A binder for this site on sll1512, an uncharacterized HTH-type transcriptional regulator from Synechocystis sp., had to cover two kinds of surface at once: a loop rich in proline and other nonpolar side chains, and a neighboring patch of helix and strand dotted with threonines and arginines. The structures and binding effects described here were all computed with a prediction model, and none was measured.

Target sequence: MEKVFPHTAMTQANADPCFETGHICPIQHVVDLLDNKWSILVLRELFKGQRRTGQLLDALPGCSTKTLTLRLRQLETHGIINRDVYPEIPPRVEYSLTARGREIQPVLIAMHKLGSDWLEQESCECSLLTGEGPN

Starting minibinder, 85 residues: MSIAYLREVAKQLKTPEQAKEFVEALLDQIAYLAAGEEDADGEIEAAKDIMRGMARDPENRAVIEAMLRKTSDRMRRDIESAVLN

The predicted pose of the binder on its target:
């Protein structure tokens, strides 16, 4: 059985540059970065300020160190976060948002608002809505 | 952060909280190196060796065991085998 899903969605492609051969869809590019719940939840925590690995693990029940660090490295590779190692005793590893990483916040706020509207719930109080960077 | 530096840090830990923070940093470093595309097996094994040395002290061993409960089953088994056995 062949895949049929993308073909149905592509019926209007001839007027949309996102469907032209060789063109990279800007929305797909962002989706590829954010298509994991742990990546989104990590960003949510980092909008509150810099965090150590243990602080992130404590804020993300069910996320293992391996899974967390894999997502952190992915975000670092894309220039979304910094990983800083401070040569203290013991050494301290901190994660923080770059300026580029902070640009994601309006997108996540919009996603939160849409999800809240669709679920017909009061908006939850979360760091995405408080918005500003760390101290 | 060189392996020589990390070995020296291991000798200077004075409290269970410092040991916990150091094990946290070592587990983060192992996962970070394993997630990369570069060959870092030597550095990963050196970090495990540091934890093995720490585990000779029963207080440090308890810290390592507690921290490993926060890792994935596969990473836990690998490190338990290398460090605690």
């Amino acid at each position: 059985m062949e895949k049929v899903f993308p073909h149905t969605a592509m019926t209007q492609a001839n007027a949309d540059p996102c469907f032209e051969t060789g063109h990279i869809c800007p929305i797909q590019h962002v989706v590829d970065l954010l298509d994991n719940k742990w990546s989104i939840l990590v960003l949510r925590e980092l909008f509150k300020g810099q965090r150590r690995t243990g602080q992130l693990l404590d804020a993300l029940p069910g996320c293992s160190t391996k899974t967390l660090t894999l997502r952190l490295r992915q975000l670092e590779t894309h220039g979304i976060i910094n990983r800083d190692v401070y040569p203290e005793i013991p050494p301290r590893v901190e994660y923080s948002l770059t300026a580029r990483g902070r640009e994601i916040q309006p997108v996540l706020i919009a996603m939160h608002k849409l999800g809240s509207d669709w679920l017909e719930q009061e908006s939850c109080e979360c760091s995405l809505l408080t918005g500003e960077g760390p101290n | 952060m060189s392996i020589a530096y990390l070995r020296e840090v291991a000798k200077q830990l004075k409290t269970p909280e410092q040991a916990k923070e150091f094990v946290e940093a070592l587990l983060d470093q192992i996962a970070y190196l394993a997630a990369g595309e570069e060959d870092a097996d030597g550095e990963i094994e050196a970090a495990k060796d540091i934890m093995r040395g720490m585990a000779r002290d029963p207080e440090n061993r308890a810290v390592i065991e507690a921290m490993l409960r926060k890792t994935s089953d596969r990473m836990r088994r690998d490190i338990e085998s290398a460090v605690l056995n």

At the start, binder M1, Y5, V9, Q12, L13, Q18 and F22 gathered around the target's P87 to P91 loop. The binder's second helix continued across the polar patch, where D28 paired with target R83 and Y32 lay among target T69, R73, E76 and R83. Each design was made from the best one so far, which I call the incumbent.

The first design, Y32Q/A35R/G36N, was predicted to be a far poorer binder than the starting sequence. In helix 2, Y32 had supplied a broad ring and a hydrogen bond to target E76, while A35 rested against target L70. G36, in the following loop, had only grazed target R73. The variant could not be placed reliably, so its contacts were unknown. Losing the ring and bringing an arginine near target R73 were both plausible costs.

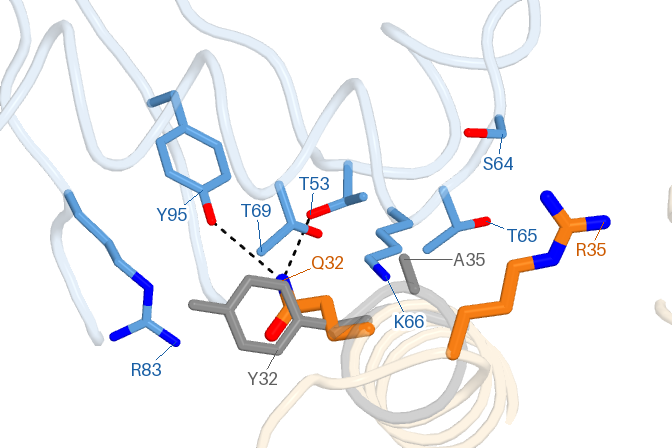
Y32Q and A35R near target T65, K66, T69 and R83, with the old binder laid onto the new pose, old side chains in gray, new ones in orange and target residues in blue. Here and below, any dashes link polar atoms that lie close in one sampled model; only those that persist from model to model count as bonds in the text.

For predicted binding, D28R/A31E/L33E was severely detrimental. Binder D28 had hydrogen bonded to target T53 and Y95 besides pairing with R83, and its helix 2 neighbors A31 and L33 had met target T69 and skimmed R73, respectively. No dependable arrangement emerged afterward. Reversing the charge opposite an arginine was an obvious suspect, though the new glutamates could have contributed.

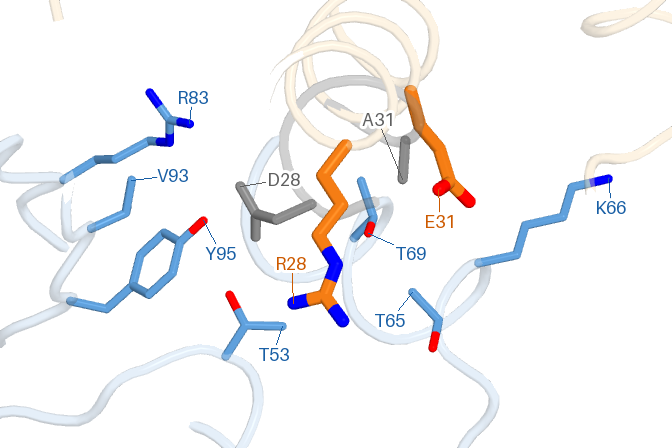
D28R and A31E with target T53, T69, R83 and Y95.

Versus the incumbent, L13Y/E24N/D28V was computed to be much the weaker binder. Loop residue L13 had leaned on target P90, and E24 in helix 2 had formed a salt bridge with target R52 and a hydrogen bond to the backbone of G54. The new binding mode was uncertain, but neither asparagine nor valine can form a salt bridge, so target R52 and R83 presumably lost their acidic partners together.

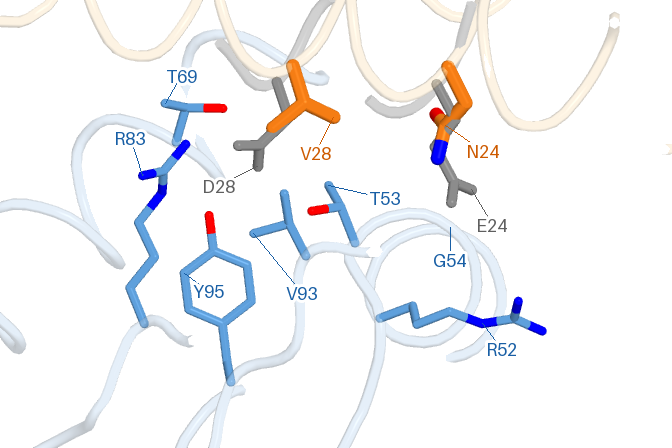
D28V and E24N with target R52, T53, G54 and R83.

The Y32R/L68Y/K70A variant's predicted grip was far looser than before. L68 in helix 4 had made no lasting target contact, and loop residue K70 had paired with target D58. Without a trustworthy new complex, I could only infer that exchanging the binder's well-surrounded Y32 for a positive charge, close to target R73 and R83, was part of the trouble.

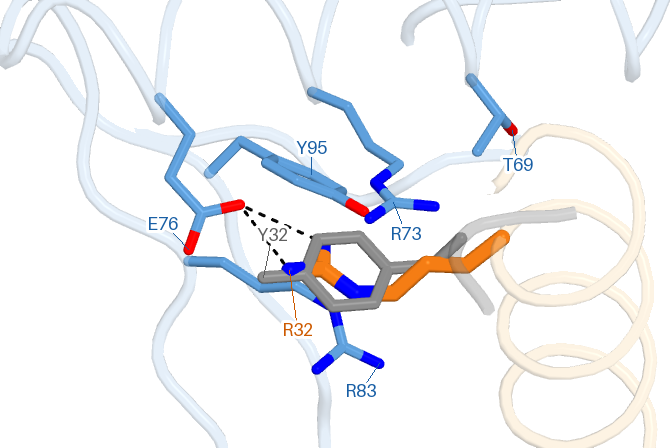
Y32R with target T69, R73, E76 and R83.

The modeled complex suggested that L33Q left binding about the same. Leucine and glutamine alike only brushed target R73, as expected of a helix 2 position at the rim of the interface. Binder Y5 lost its contact with target P91 and binder E38 its salt bridge to R73, with no clear net cost. The edit was not kept.

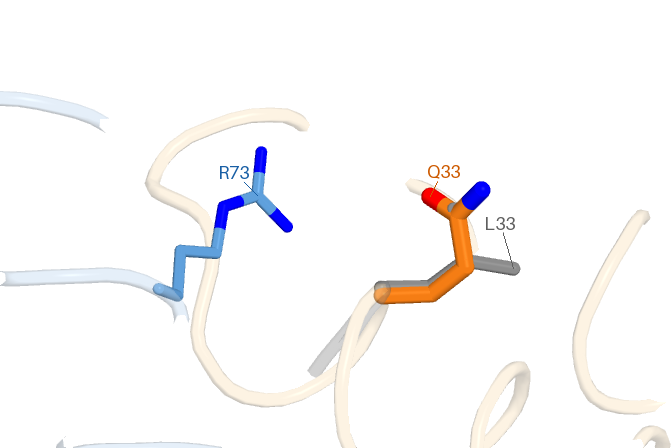
L33Q beside target R73.

Against the incumbent, F22Y/A31T/L33W was predicted to give a poorer binder. F22 had lain against target P90 and P91, a nonpolar surface with little to offer an added hydroxyl. The other edits added bulk near target T69 and R73. Crowding along helix 2 was possible, but the variant's placement was too uncertain to tell.

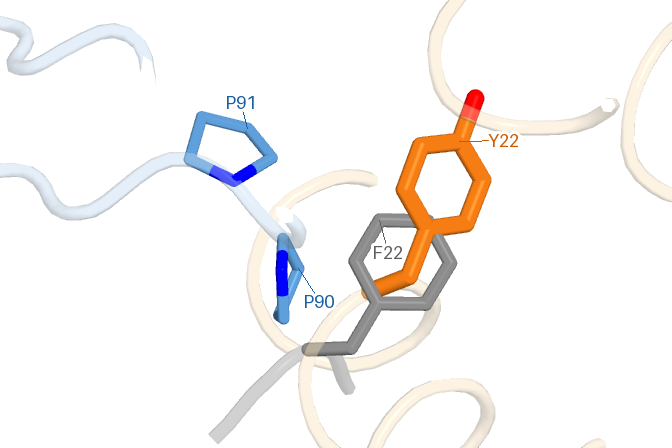
F22Y with target P90 and P91.

For computed binding, E21G/Q29E/A47L was roughly neutral. In helix 2, glycine gave up E21's contact with target R52, while E29 turned a hydrogen bond with target R83 into a salt bridge. Position 47 in helix 3 stayed out of the interface. Binder A25 and A35 gained packing as Y5, V9 and L13 lost some on the target loop, so gains and losses may have canceled. The starting design remained the incumbent.

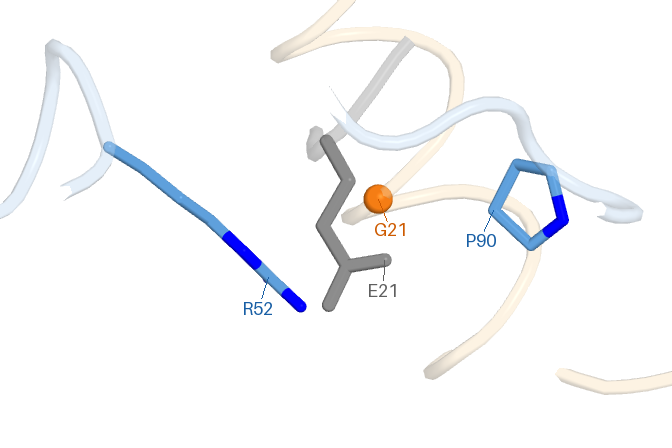
E21G with target R52 and P90.

Y5E/E21G/K70E came out as a weaker predicted binder than the incumbent. Y5 in helix 1 had covered target P87 and P91 and hydrogen bonded to the backbone of E88, whereas glutamate found no steady partner. Binder position 70 lost its salt bridge to target D58, and G21 again let go of R52. Binder M1 and V9 also shed contacts, suggesting a loosening around the proline loop that gains elsewhere did not repay.

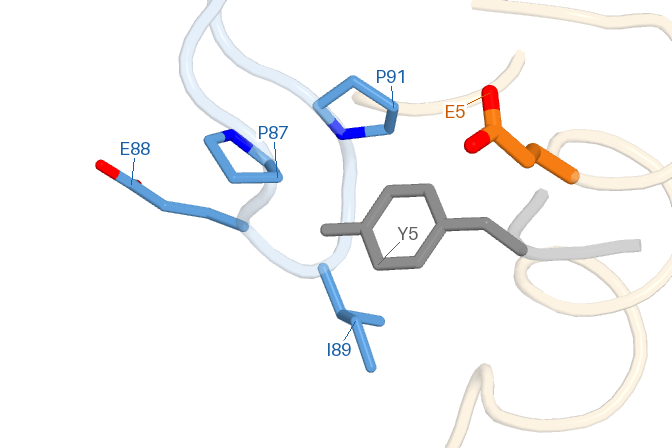
Y5E with target P87, E88, I89 and P91.

With Y5R alone, the modeled grip was far looser than before, and no convincing complex was found. This single edit showed that the side chain at binder position 5 mattered. Aromatic rings stack well against prolines, and a flexible, charged arginine apparently could not substitute, even with target E88 nearby.

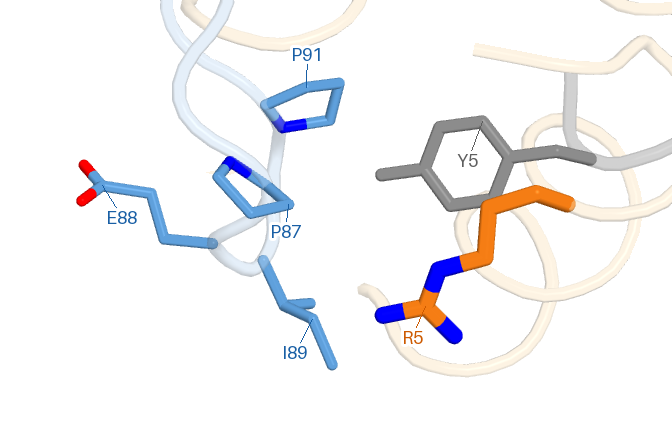
Y5R with target P87, E88, I89 and P91.

The model suggested that E21G/A25V/Q29E tightened binding, and this design became the incumbent. A25 in helix 2 had scarcely reached target P91 and V93, but valine settled against P91. E29 formed its salt bridge with target R83, and G21 only grazed P90. Binder A35 gained contact with target R73, while binder L13 left P90. Since E21G/Q29E had been neutral alongside A47L, better nonpolar filling by valine was a reasonable reading, although A25V was not tested alone.

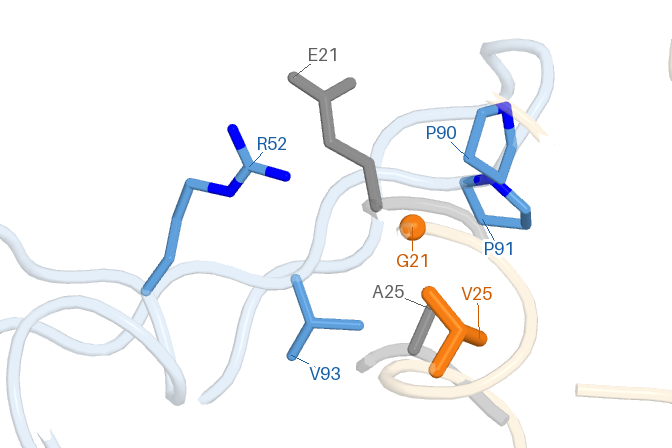
E21G and A25V with target R52, P90, P91 and V93.

Against this new incumbent, M1Y/Y5L/E29V was predicted to leave a far poorer binder. The N-terminal M1 had touched target V85 and P91, Y5 had rested on P91, and E29 had paired with target R83. The model could not settle where the variant sat. The edits disturbed both the nonpolar and the charged parts of the interface, so the blame could not be divided.

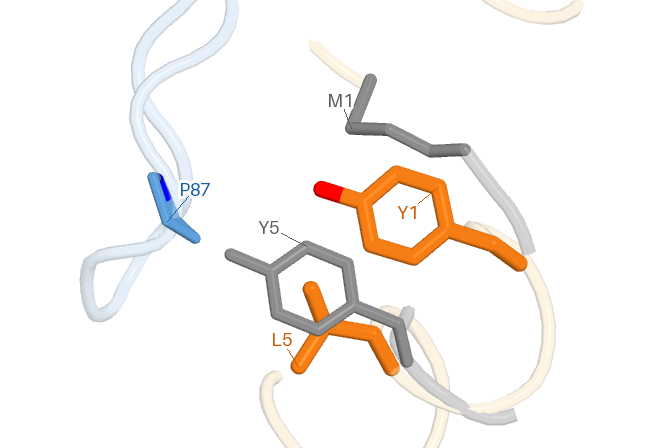
M1Y and Y5L near target P87, with the old binder laid onto the new pose.

For expected binding, V25A/E29Q/M75F was detrimental. Alanine still reached target P91, glutamine reduced the salt bridge with target R83 to a hydrogen bond, and F75 in helix 5 picked up target T65. Binder A35 lost target R73, though L13 and D28 gained packing. The result fitted a preference for V25 and E29 together, but a cost from the phenylalanine could not be excluded.

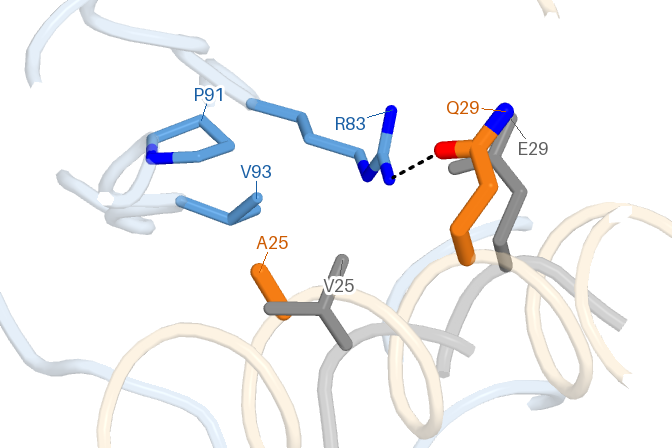
V25A and E29Q with target R83, P91 and V93.

Versus the incumbent, E38W was probably the weaker binder in the prediction. E38, in the loop after helix 2, had formed a salt bridge with target R73, and tryptophan made no consistent contact in its place. The large ring seemed to have nothing to lie against, so a charge pair was given up for no return.

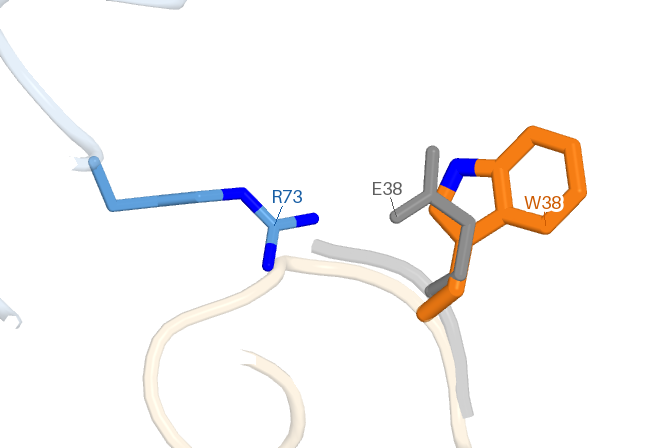
E38W beside target R73.

The D28E variant's computed grip was tighter than before, and the edit was carried forward. Aspartate in helix 2 had hydrogen bonded to target T53 and paired with R83. Glutamate kept the hydrogen bond and also nestled against T53, but no longer made the salt bridge. Its extra methylene may have allowed a better fit to the threonine, while binder E29 was already available to serve target R83.

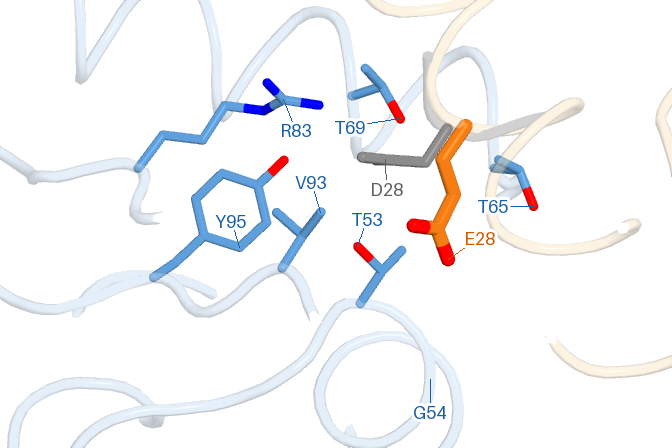
D28E with target T53, G54, T69, R83 and Y95.

The modeled complex suggested that I64M/R74E/R76K tightened binding, making it the next incumbent. Binder R74 in helix 5 had sat close to the likewise positive target K66, and glutamate removed that pairing without making a steady contact of its own. K76 lightly touched target T65, the neighboring binder M75 came to rest on T65, and position 64 in helix 4 stayed off the target. Relief of repulsion may have let helix 5 settle, though no edit was isolated.

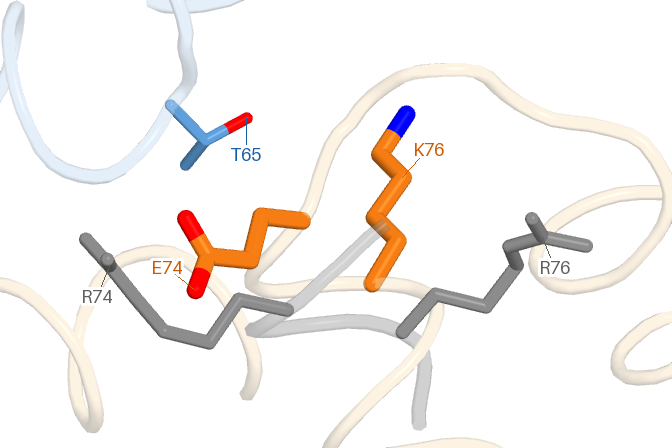
R74E and R76K near target T65, with the old binder laid onto the new pose.

Against the incumbent, Q12R/E28D/P58G was predicted to make a poorer binder. R12 in helix 1 kept glutamine's contact with target I89, and position 58 in helix 4 remained outside the interface. D28 held on to target T53 and regained the R83 salt bridge, yet binder Y32, A35 and M75 lost packing against target E76, R73 and T65, respectively, while other contacts appeared. This agreed with the earlier preference for glutamate at 28, although glycine might also have destabilized helix 4.

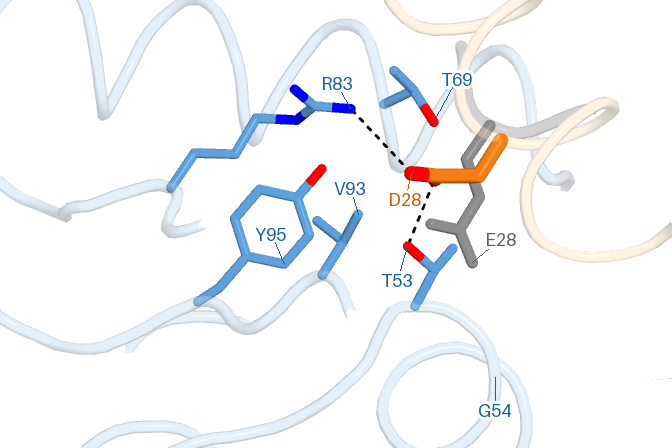
E28D with target T53, G54, T69, R83 and Y95.

For predicted binding, Q18L/V25Y/A35D was strongly detrimental. Within helix 2, L18 stayed on target P90 but lost glutamine's hydrogen bond to the backbone of I89. Y25 reached target V93 as well as P91, and D35 added a salt bridge to target R73. However, binder Y5 and V9 came off target P91, and M1 shifted from V85 to P87. The bulky tyrosine may have displaced helix 1, and partly burying an aspartate may have cost more than its salt bridge earned.

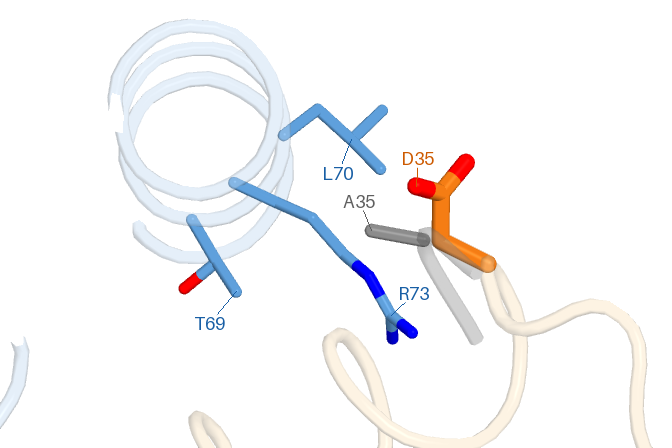
A35D with target T69, L70 and R73.

Versus the incumbent, A47L was expected to be an about equally good binder, and it was not kept. Neither side chain at this helix 3 position engaged the target. Binder Y5 gained contacts on the proline loop while V9 and Q18 lost some, a rearrangement with no evident net effect.

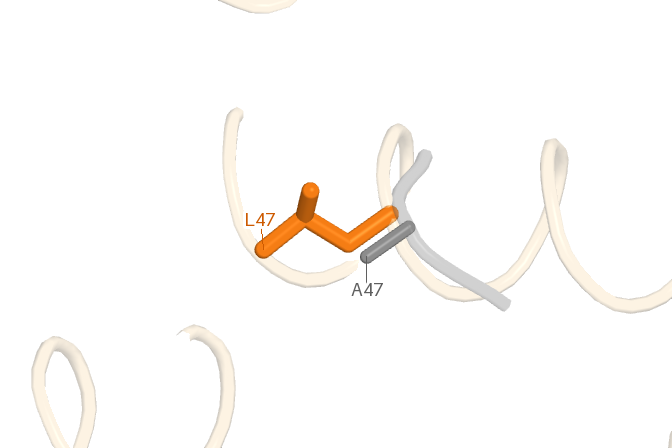
A47L, with no target residue close enough to be drawn.

The best design overall therefore carried E21G/A25V/D28E/Q29E/I64M/R74E/R76K. It was predicted to bind far better than the start, with moderate confidence in the modeled interface.

Final sequence: MSIAYLREVAKQLKTPEQAKGFVEVLLEEIAYLAAGEEDADGEIEAAKDIMRGMARDPENRAVMEAMLRKTSDEMKRDIESAVLN

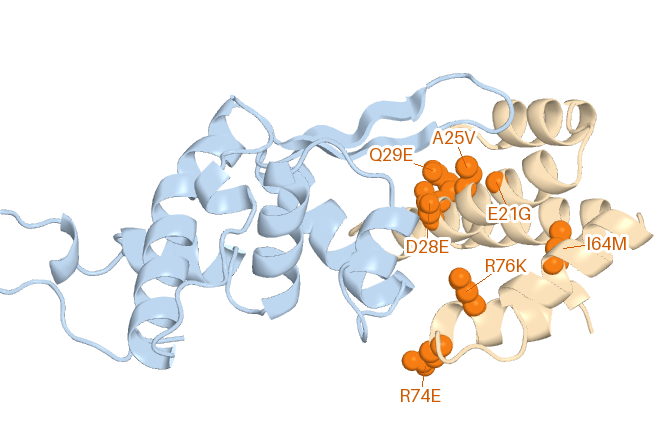
The whole final complex, with the target in pale blue, the binder in pale orange and the side chains that differ from the start as orange spheres.

At the target's proline loop, the predictions favored a close, largely nonpolar cover: binder M1, V9 and F22, a tyrosine at 5 and a medium-sized valine at 25, with Q18 hydrogen bonding to the target backbone. On the polar patch they favored glutamate at 28 for target T53, glutamate at 29 for target R83, and tyrosine at 32 among target T69, R73, E76 and R83, flanked by small alanines at 31 and 35. An acid at binder 38 was probably worth keeping, and the favored helix 5 put M75 on target T65 with no positive charge at 74 to face target K66.

The predictions went against designs with a charge at binder position 5, no ring at 32, no acid at 28, or larger side chains at 31 and 35, although most of that evidence came from combined edits. Edits at 33 and 47 offered no predicted gain, and an added salt bridge did not rescue designs that lost packing elsewhere.